A binder for this site on a MerR family transcriptional regulator from Bacillaceae must cover a largely nonpolar helical surface while accommodating the charged and polar side chains around it. Burying nonpolar groups is favorable, but a polar group stripped of water needs a new partner. All structures and outcomes described here are computed rather than measured, and real binding may differ.

Target sequence: MKFYSIREMTNEFNTTHRTLRYYEEIGLLMPTYTESGRRRYSQKDCTRLYLIQRGKNLGFQLQEIKEMIDLFMIDRTGEKQLQKTIEYGNQKIRELDKKINDLIQLKEEIMRMKSNLEQNLLEIE

Starting binder sequence: SSEKNIKYMKKLAEIYKNSDSEEEKEGAAMVINIMPGSNPGYPELRKEEKEALKEYRKKVREKEKQ

Here is the predicted structure of the unmutated complex.
Amino acid sequence: MKFYSIREMTNEFNTTHRTLRYYEEIGLLMPTYTESGRRRYSQKDCTRLYLIQRGKNLGFQLQEIKEMIDLFMIDRTGEKQLQKTIEYGNQKIRELDKKINDLIQLKEEIMRMKSNLEQNLLEIE
Amino acid sequence: SSEKNIKYMKKLAEIYKNSDSEEEKEGAAMVINIMPGSNPGYPELRKEEKEALKEYRKKVREKEKQ
């Protein structure tokens, strides 16, 4: 069974010691310790860290990601985890649709303003 | 970033298939369950993910009967 040092984890996942300690504090990562007191991360810890980073990159909040992990621990079939993840995914899609529509509206307003400004410029003699 | 994510999901599928550790397999299954490689250019990875989940769920249900 392979273990990773905190340095190996921060290098592999491009993260910080503070972030890894925080994830341990809130129960997302569960390293073991050497006799000298240094943290050892398992492959399972690496796998969880990947999920955390992937979820954050997709725009999910850490609290939502933690819930997904916790649900899997309660229901090992993964059915409840999958259902909740779909629910959060649908919410995220709706939020993105609203932001896209707002940006489209803003772009159209700027285009109209630009057209008017171009006309004003042409009328300067 | 997309290629890096696909590479890691391939690693998880490999872990599930080949690891001697049930803990590692369970961890891989947890992530594969909700973060599959969805890039259309990687159909073999998608197949491996589905097979891993099918085998995992079968094992979980068999263990619940004990």

The 66-residue minibinder lays its first helix against the target's Y50, its second across the target's L51 and F72, and its third beside the target's R76. Each variant makes substitutions in the incumbent, the best binder so far, and is compared with it.

## Variant 1: positions 26 and 30

The substitutions are E to D at position 26 and M to W at position 30. Both original residues touch the target's F72; the glutamate also forms a salt bridge with its R76, and the methionine meets its I69. Relative to the incumbent, the pair is predicted to strongly disfavor complex formation. No reliable pose emerges. Aspartate may be too short or tryptophan too bulky, but their effects cannot be separated.

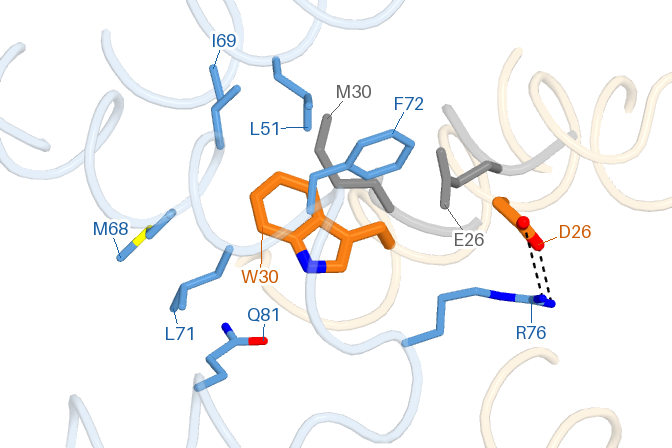
M to W at position 30 and E to D at position 26 near target I69, F72 and R76, with old side chains gray, new ones orange and target residues blue. Dashes in these pictures mark polar contacts in a single prediction; the text follows the consensus of the predictions, so the two can differ.

## Variant 2: positions 24 and 33

Here E to L at position 24 accompanies N to L at position 33. The glutamate rests against target Q43, and the asparagine hydrogen-bonds to target Q81 and the G78 backbone. The resulting protein is expected to be a much looser binder than the incumbent. Its placement is uncertain, though leucine's inability to form side-chain hydrogen bonds may contribute.

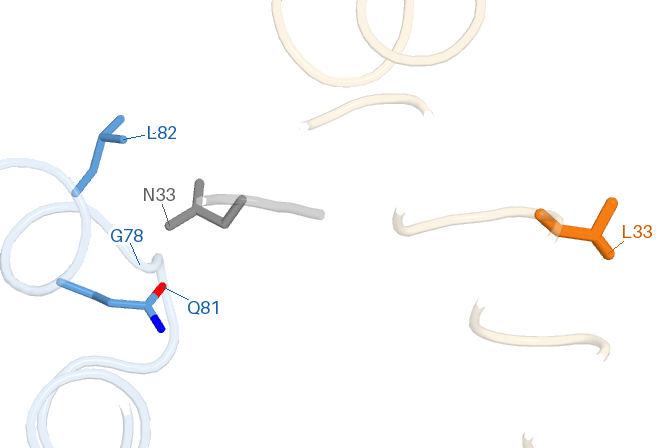
N to L at position 33, overlaid on the incumbent's pose near target G78, Q81 and L82.

## Variant 3: positions 26 and 34

E to R at position 26 replaces the partner of target R76, while I to L at position 34 alters a residue seated among target L51, M68, Q81, L82 and T85. Predicted binding suffers severely, with no dependable pose. Charge repulsion and altered branching are both plausible causes.

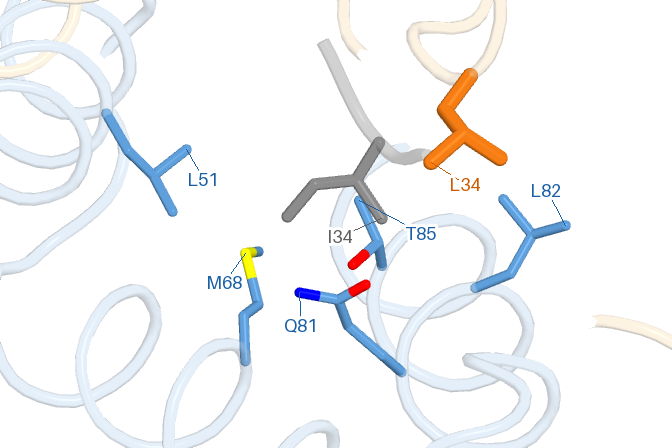
I to L at position 34, overlaid on the incumbent's pose among target L51, M68 and L82.

## Variant 4: positions 8 and 35

Y to M at position 8 comes with M to F at position 35. The tyrosine touches target F13 and Y50 and hydrogen-bonds to Q43; the original methionine touches target L51, R54 and L58. In short, the prediction is far worse. Binder M8 now meets target Y50, Q53 and R54, and the phenylalanine extends to target G55, F60 and M68. The pose shifts and binder M9, L12 and I15 lose contacts, suggesting that the first helix is dislodged.

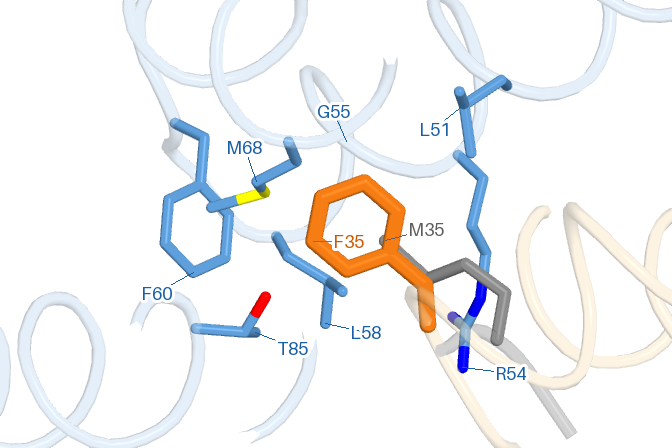
M to F at position 35 among target L51, R54, L58 and F60.

## Variant 5: position 5

N to D at position 5 changes a residue that lies against target R54 and makes a backbone hydrogen bond to target Y50. The modelled variant associates more readily than the incumbent and replaces it. The aspartate hydrogen-bonds to target Y50 and forms a salt bridge with target R54, which also gains backbone hydrogen bonds from binder M35 and P36. The added charge probably anchors the arginine without demanding extra room.

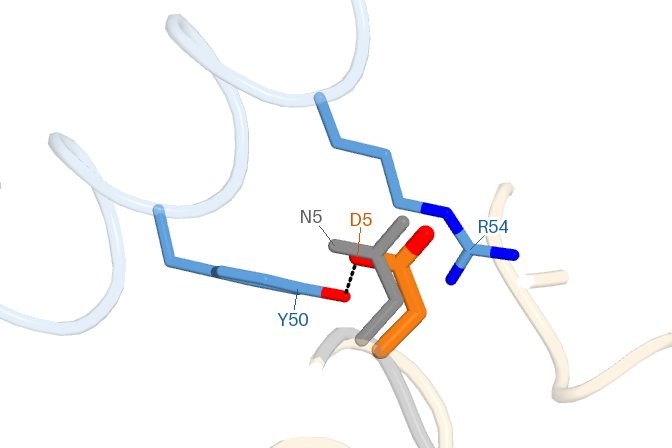
N to D at position 5 beside target Y50 and R54.

## Variant 6: positions 27 and 37

G to A at position 27 and G to V at position 37 replace glycines that only graze target T47 and R54, respectively. Together they seem to favor complex formation in the model, and both are carried forward. The alanine nestles against target K44 and T47, whereas the valine finds no lasting contact. Alanine may fill a gap and steady the helix, although its contribution is not isolated.

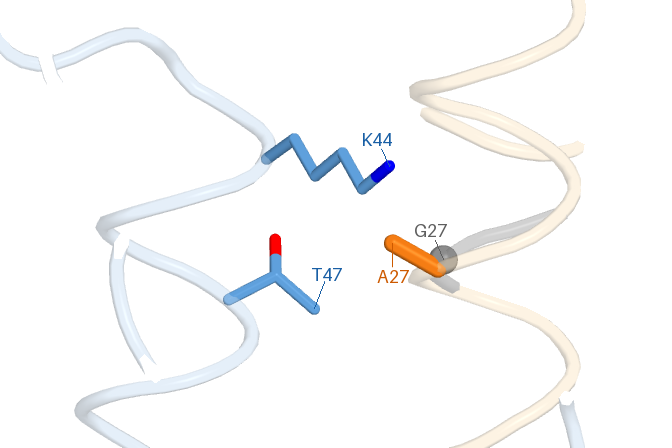
G to A at position 27 beside target K44 and T47.

## Variant 7: positions 31 and 34

This variant combines V to A at position 31 with I to A at position 34. The valine touches target T47, Y50 and L51, and the isoleucine fills the pocket around target M68 and L82. The result is predicted to bind far more loosely. No trustworthy pose is found, presumably because too much nonpolar surface is removed.

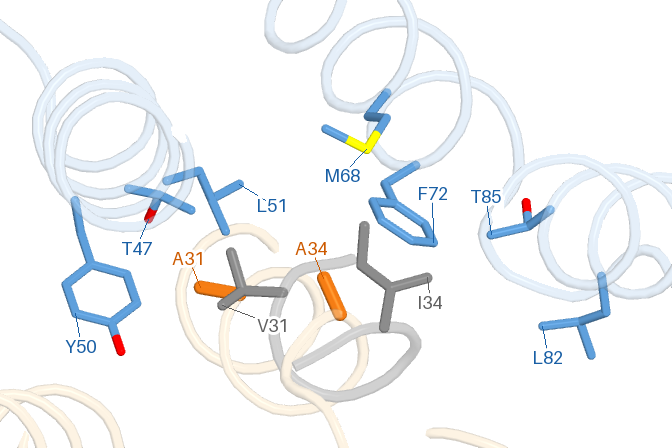
I to A at position 34 and V to A at position 31 near target Y50, L51, M68 and L82.

## Variant 8: position 8

Y to M at position 8 now appears alone, replacing a ring that contacts target F13 and Y50. Computed binding suffers. Methionine keeps both partners, and binder L12 gains contact with target Y50, so the contacts do not explain the decline. A flat, rigid ring may simply fit these aromatic neighbors better.

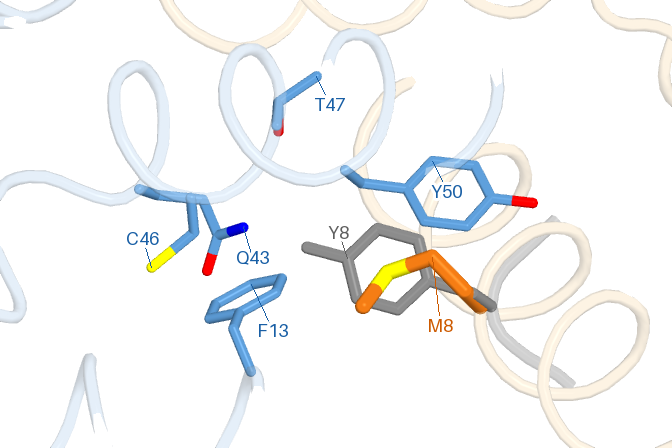
Y to M at position 8 beside target F13 and Y50.

## Variant 9: position 26

E to L at position 26 replaces the glutamate that leans on target F72 and pairs with target R76. Put briefly, the prediction is much worse. The binder cannot be placed reliably, which suggests that nonpolar contact is no replacement for the salt bridge.

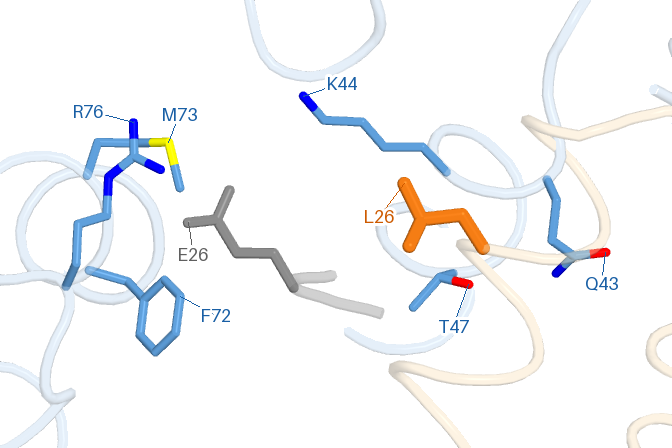
E to L at position 26, overlaid on the incumbent's pose near target F72 and R76.

## Variant 10: positions 8 and 34

Y to M at position 8 joins I to A at position 34, altering the ring beside target F13 and Y50 and the side chain between target M68 and L82. This variant is expected to associate far less readily than the incumbent, and it has no settled pose. The loss exceeds that from the methionine alone, implicating the alanine.

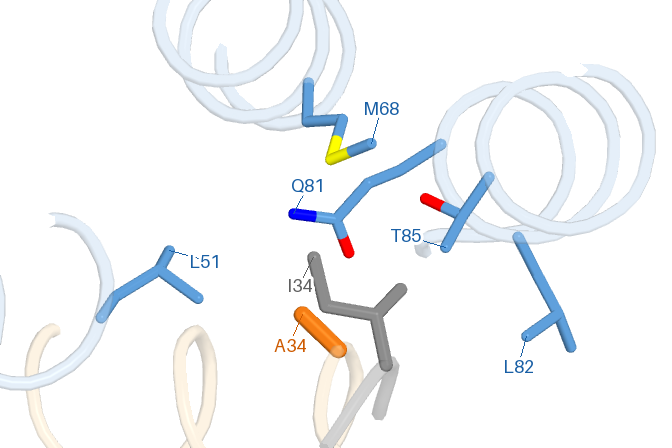
I to A at position 34, superimposed on the incumbent's pose near target L51, M68 and T85.

## Variant 11: positions 9 and 34

M to T at position 9 changes a neighbor of target Y50, while I to A at position 34 again shortens the residue beside target M68 and L82. The combination appears to disfavor the modelled complex heavily. No credible pose results. An underfilled pocket could be responsible, as could threonine's modest helix propensity.

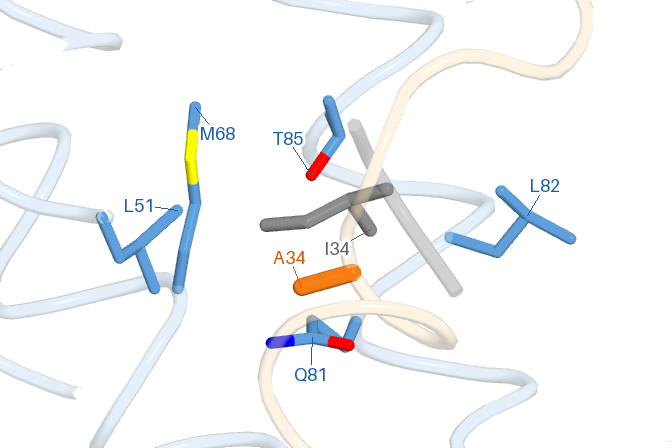
I to A at position 34, overlaid on the incumbent's pose near target Q81, L82 and T85.

## Variant 12: positions 12 and 24

L to H at position 12 and E to D at position 24 replace residues touching target T47 and Q43, respectively. They give a much looser predicted binder. Both contacts persist and the histidine also reaches target Y50, but binder S1 and D5 lose hydrogen bonds to target R54 and Y50, and binder V31 leaves target L51. The polar ring may disturb this region, though neither substitution is tested alone.

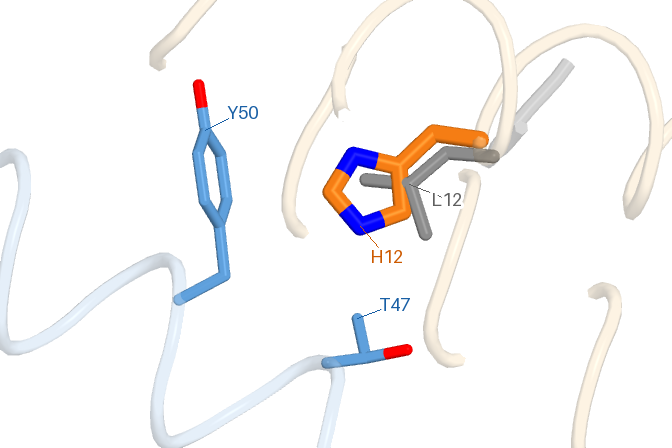
L to H at position 12 beside target T47 and Y50.

## Variant 13: positions 21 and 26

S to A at position 21 changes a loop residue that brushes target M1, and E to R at position 26 reverses the charge facing target R76. Modelled binding suffers greatly, leaving no dependable pose. Loss of the salt bridge is the likely cause, consistent with the earlier substitutions of this glutamate.

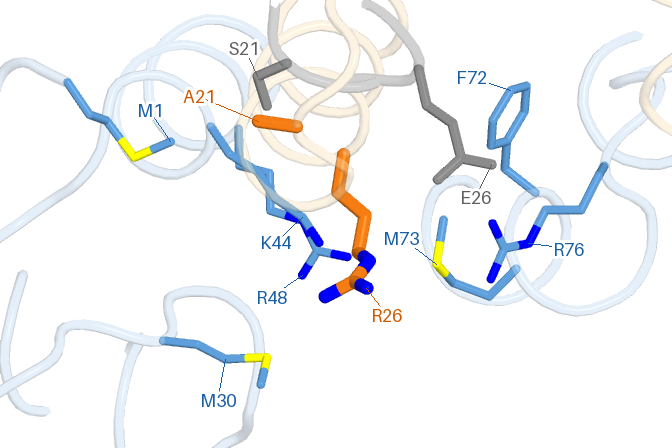
E to R at position 26 and S to A at position 21, overlaid on the incumbent's pose with target M1, F72 and R76.

## Variant 14: position 34

I to A at position 34, made alone, trims the side chain contacting target L51, M68, Q81, L82 and T85. The computed verdict is far worse, and the binder's placement is unresolved. This substitution thus suffices for a large loss, probably because a methyl group cannot fill the pocket.

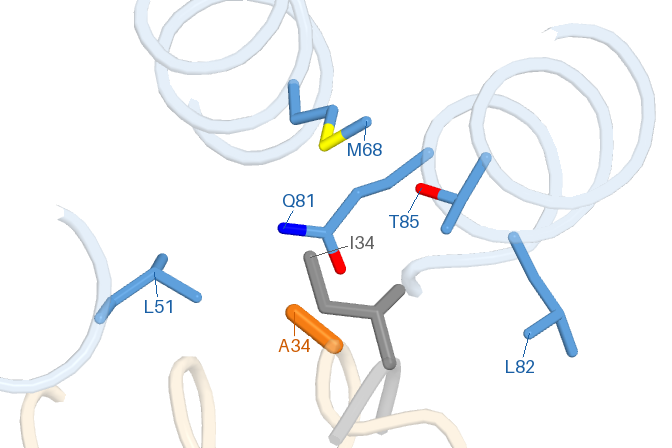
I to A at position 34, superimposed on the incumbent's pose among target L51, M68 and L82.

## Variant 15: position 33

N to Q at position 33 lengthens the side chain that hydrogen-bonds to target Q81 and the G78 backbone. The variant is predicted to associate less readily. Glutamine keeps the backbone bond and touches target L82 but gives up target Q81, while binder S1, A27 and Y56 also lose contacts. The extra methylene seems to misplace the amide.

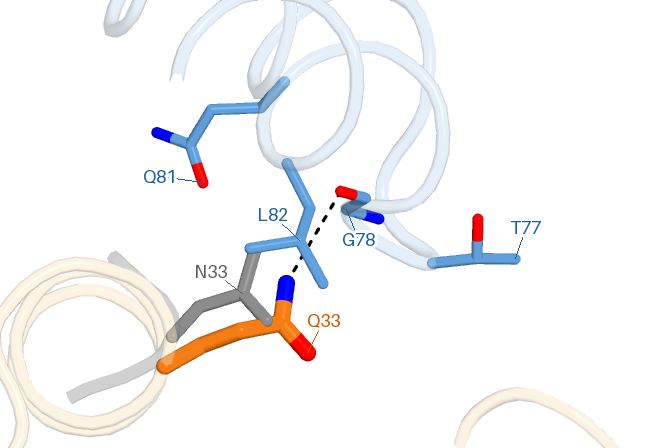
N to Q at position 33 near target G78, Q81 and L82.

## Variant 16: positions 24 and 35

E to D at position 24 is paired with M to F at position 35. The glutamate touches target Q43; the methionine touches target L51, R54 and L58, with a backbone hydrogen bond to the arginine. Relative to the incumbent, the pair is predicted to favor complex formation, and both are retained.

The aspartate adds a hydrogen bond to the backbone of target K44, and the phenylalanine adds target G55 and F60 while losing its backbone bond. Nearby packing rearranges, with target L51 now meeting binder M30 and no longer binder I34. Either the new bond or the broader nonpolar contact may explain the gain. Each substitution earlier belonged to a much poorer variant, so context evidently matters.

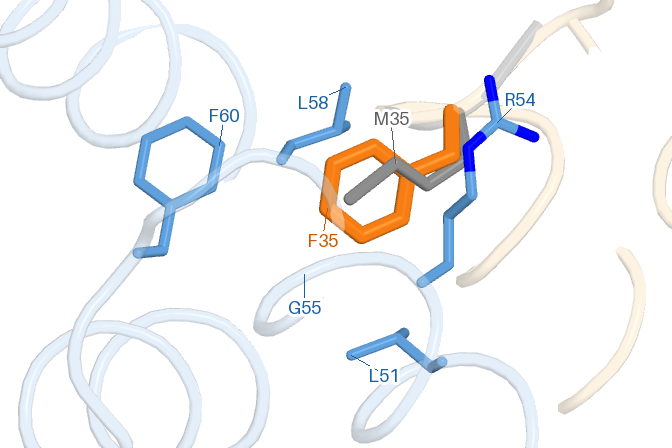
M to F at position 35 among target L51, G55, L58 and F60.

## Variant 17: positions 23 and 30

E to N at position 23 replaces the salt-bridge partner of target K44, and M to E at position 30 replaces a residue lying against target L51, I69 and F72. The resulting binder is expected to be much looser. The asparagine scarcely reaches target K44, while the new glutamate pairs with target R48 but leaves I69. The new salt bridge probably cannot repay losing the old one and placing charge among nonpolar groups.

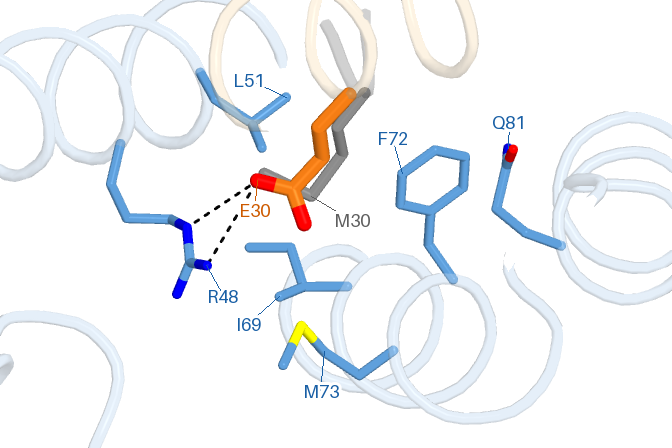
M to E at position 30 near target R48, L51, I69 and F72.

## Variant 18: positions 30 and 31

M to F at position 30 and V to D at position 31 alter neighbors that together cover target Y50, L51, I69 and F72. Predicted binding suffers sharply, and no reliable pose remains. Burying a carboxylate is a likely cost, although the ring may also crowd the interface.

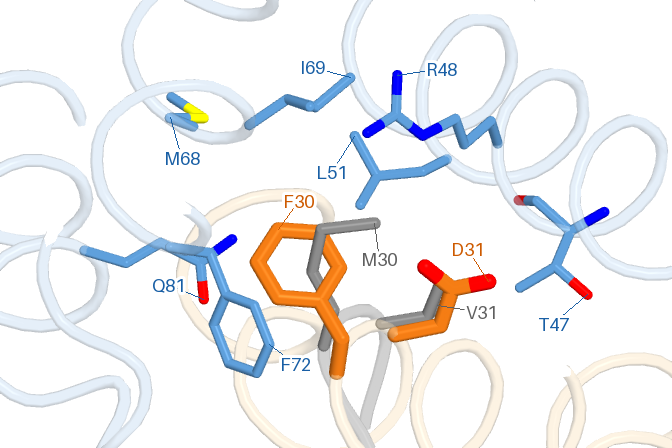
M to F at position 30 and V to D at position 31, overlaid on the incumbent's pose near target Y50, L51 and F72.

## What the predictions favor

The best design is variant 16, with a confidently modelled interface and predicted binding far better than at the start. It carries N to D at position 5, E to D at position 24, G to A at position 27, M to F at position 35 and G to V at position 37.

Final binder sequence: SSEKDIKYMKKLAEIYKNSDSEEDKEAAAMVINIFPVSNPGYPELRKEEKEALKEYRKKVREKEKQ

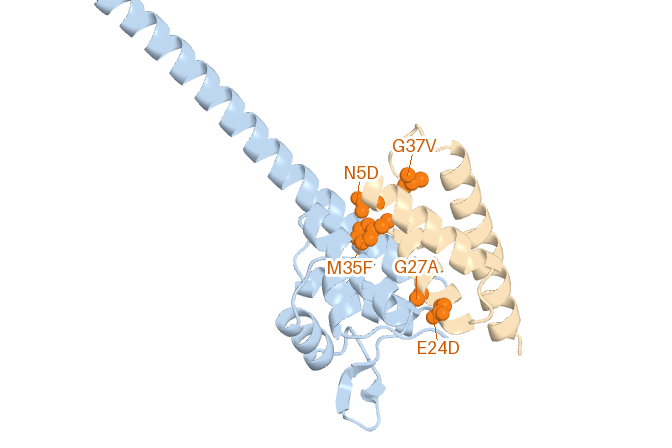
The final complex, with the target pale blue, the binder pale orange and side chains that differ from the start as orange spheres.

The predictions favor a nonpolar center formed by binder M30, V31, I34 and F35, covering the target from Y50 and L51 to F60, F72 and L82. The evidence is clearest for isoleucine at position 34. Alongside it, tyrosine is preferred to methionine at position 8, and a small alanine fits at position 27, although the gains involving positions 24, 27, 35 and 37 all come from paired substitutions.

Around this center, the favored polar groups match their partners in charge and reach: binder D5 for target R54, binder E26 for target R76, and binder N33 for target G78 and Q81. The predictions argue against shrinking position 34 to alanine, removing the acid at position 26 or lengthening the amide at position 33. Less directly, they also discourage charge at positions 30 and 31, aromatic bulk at position 30 and histidine at position 12.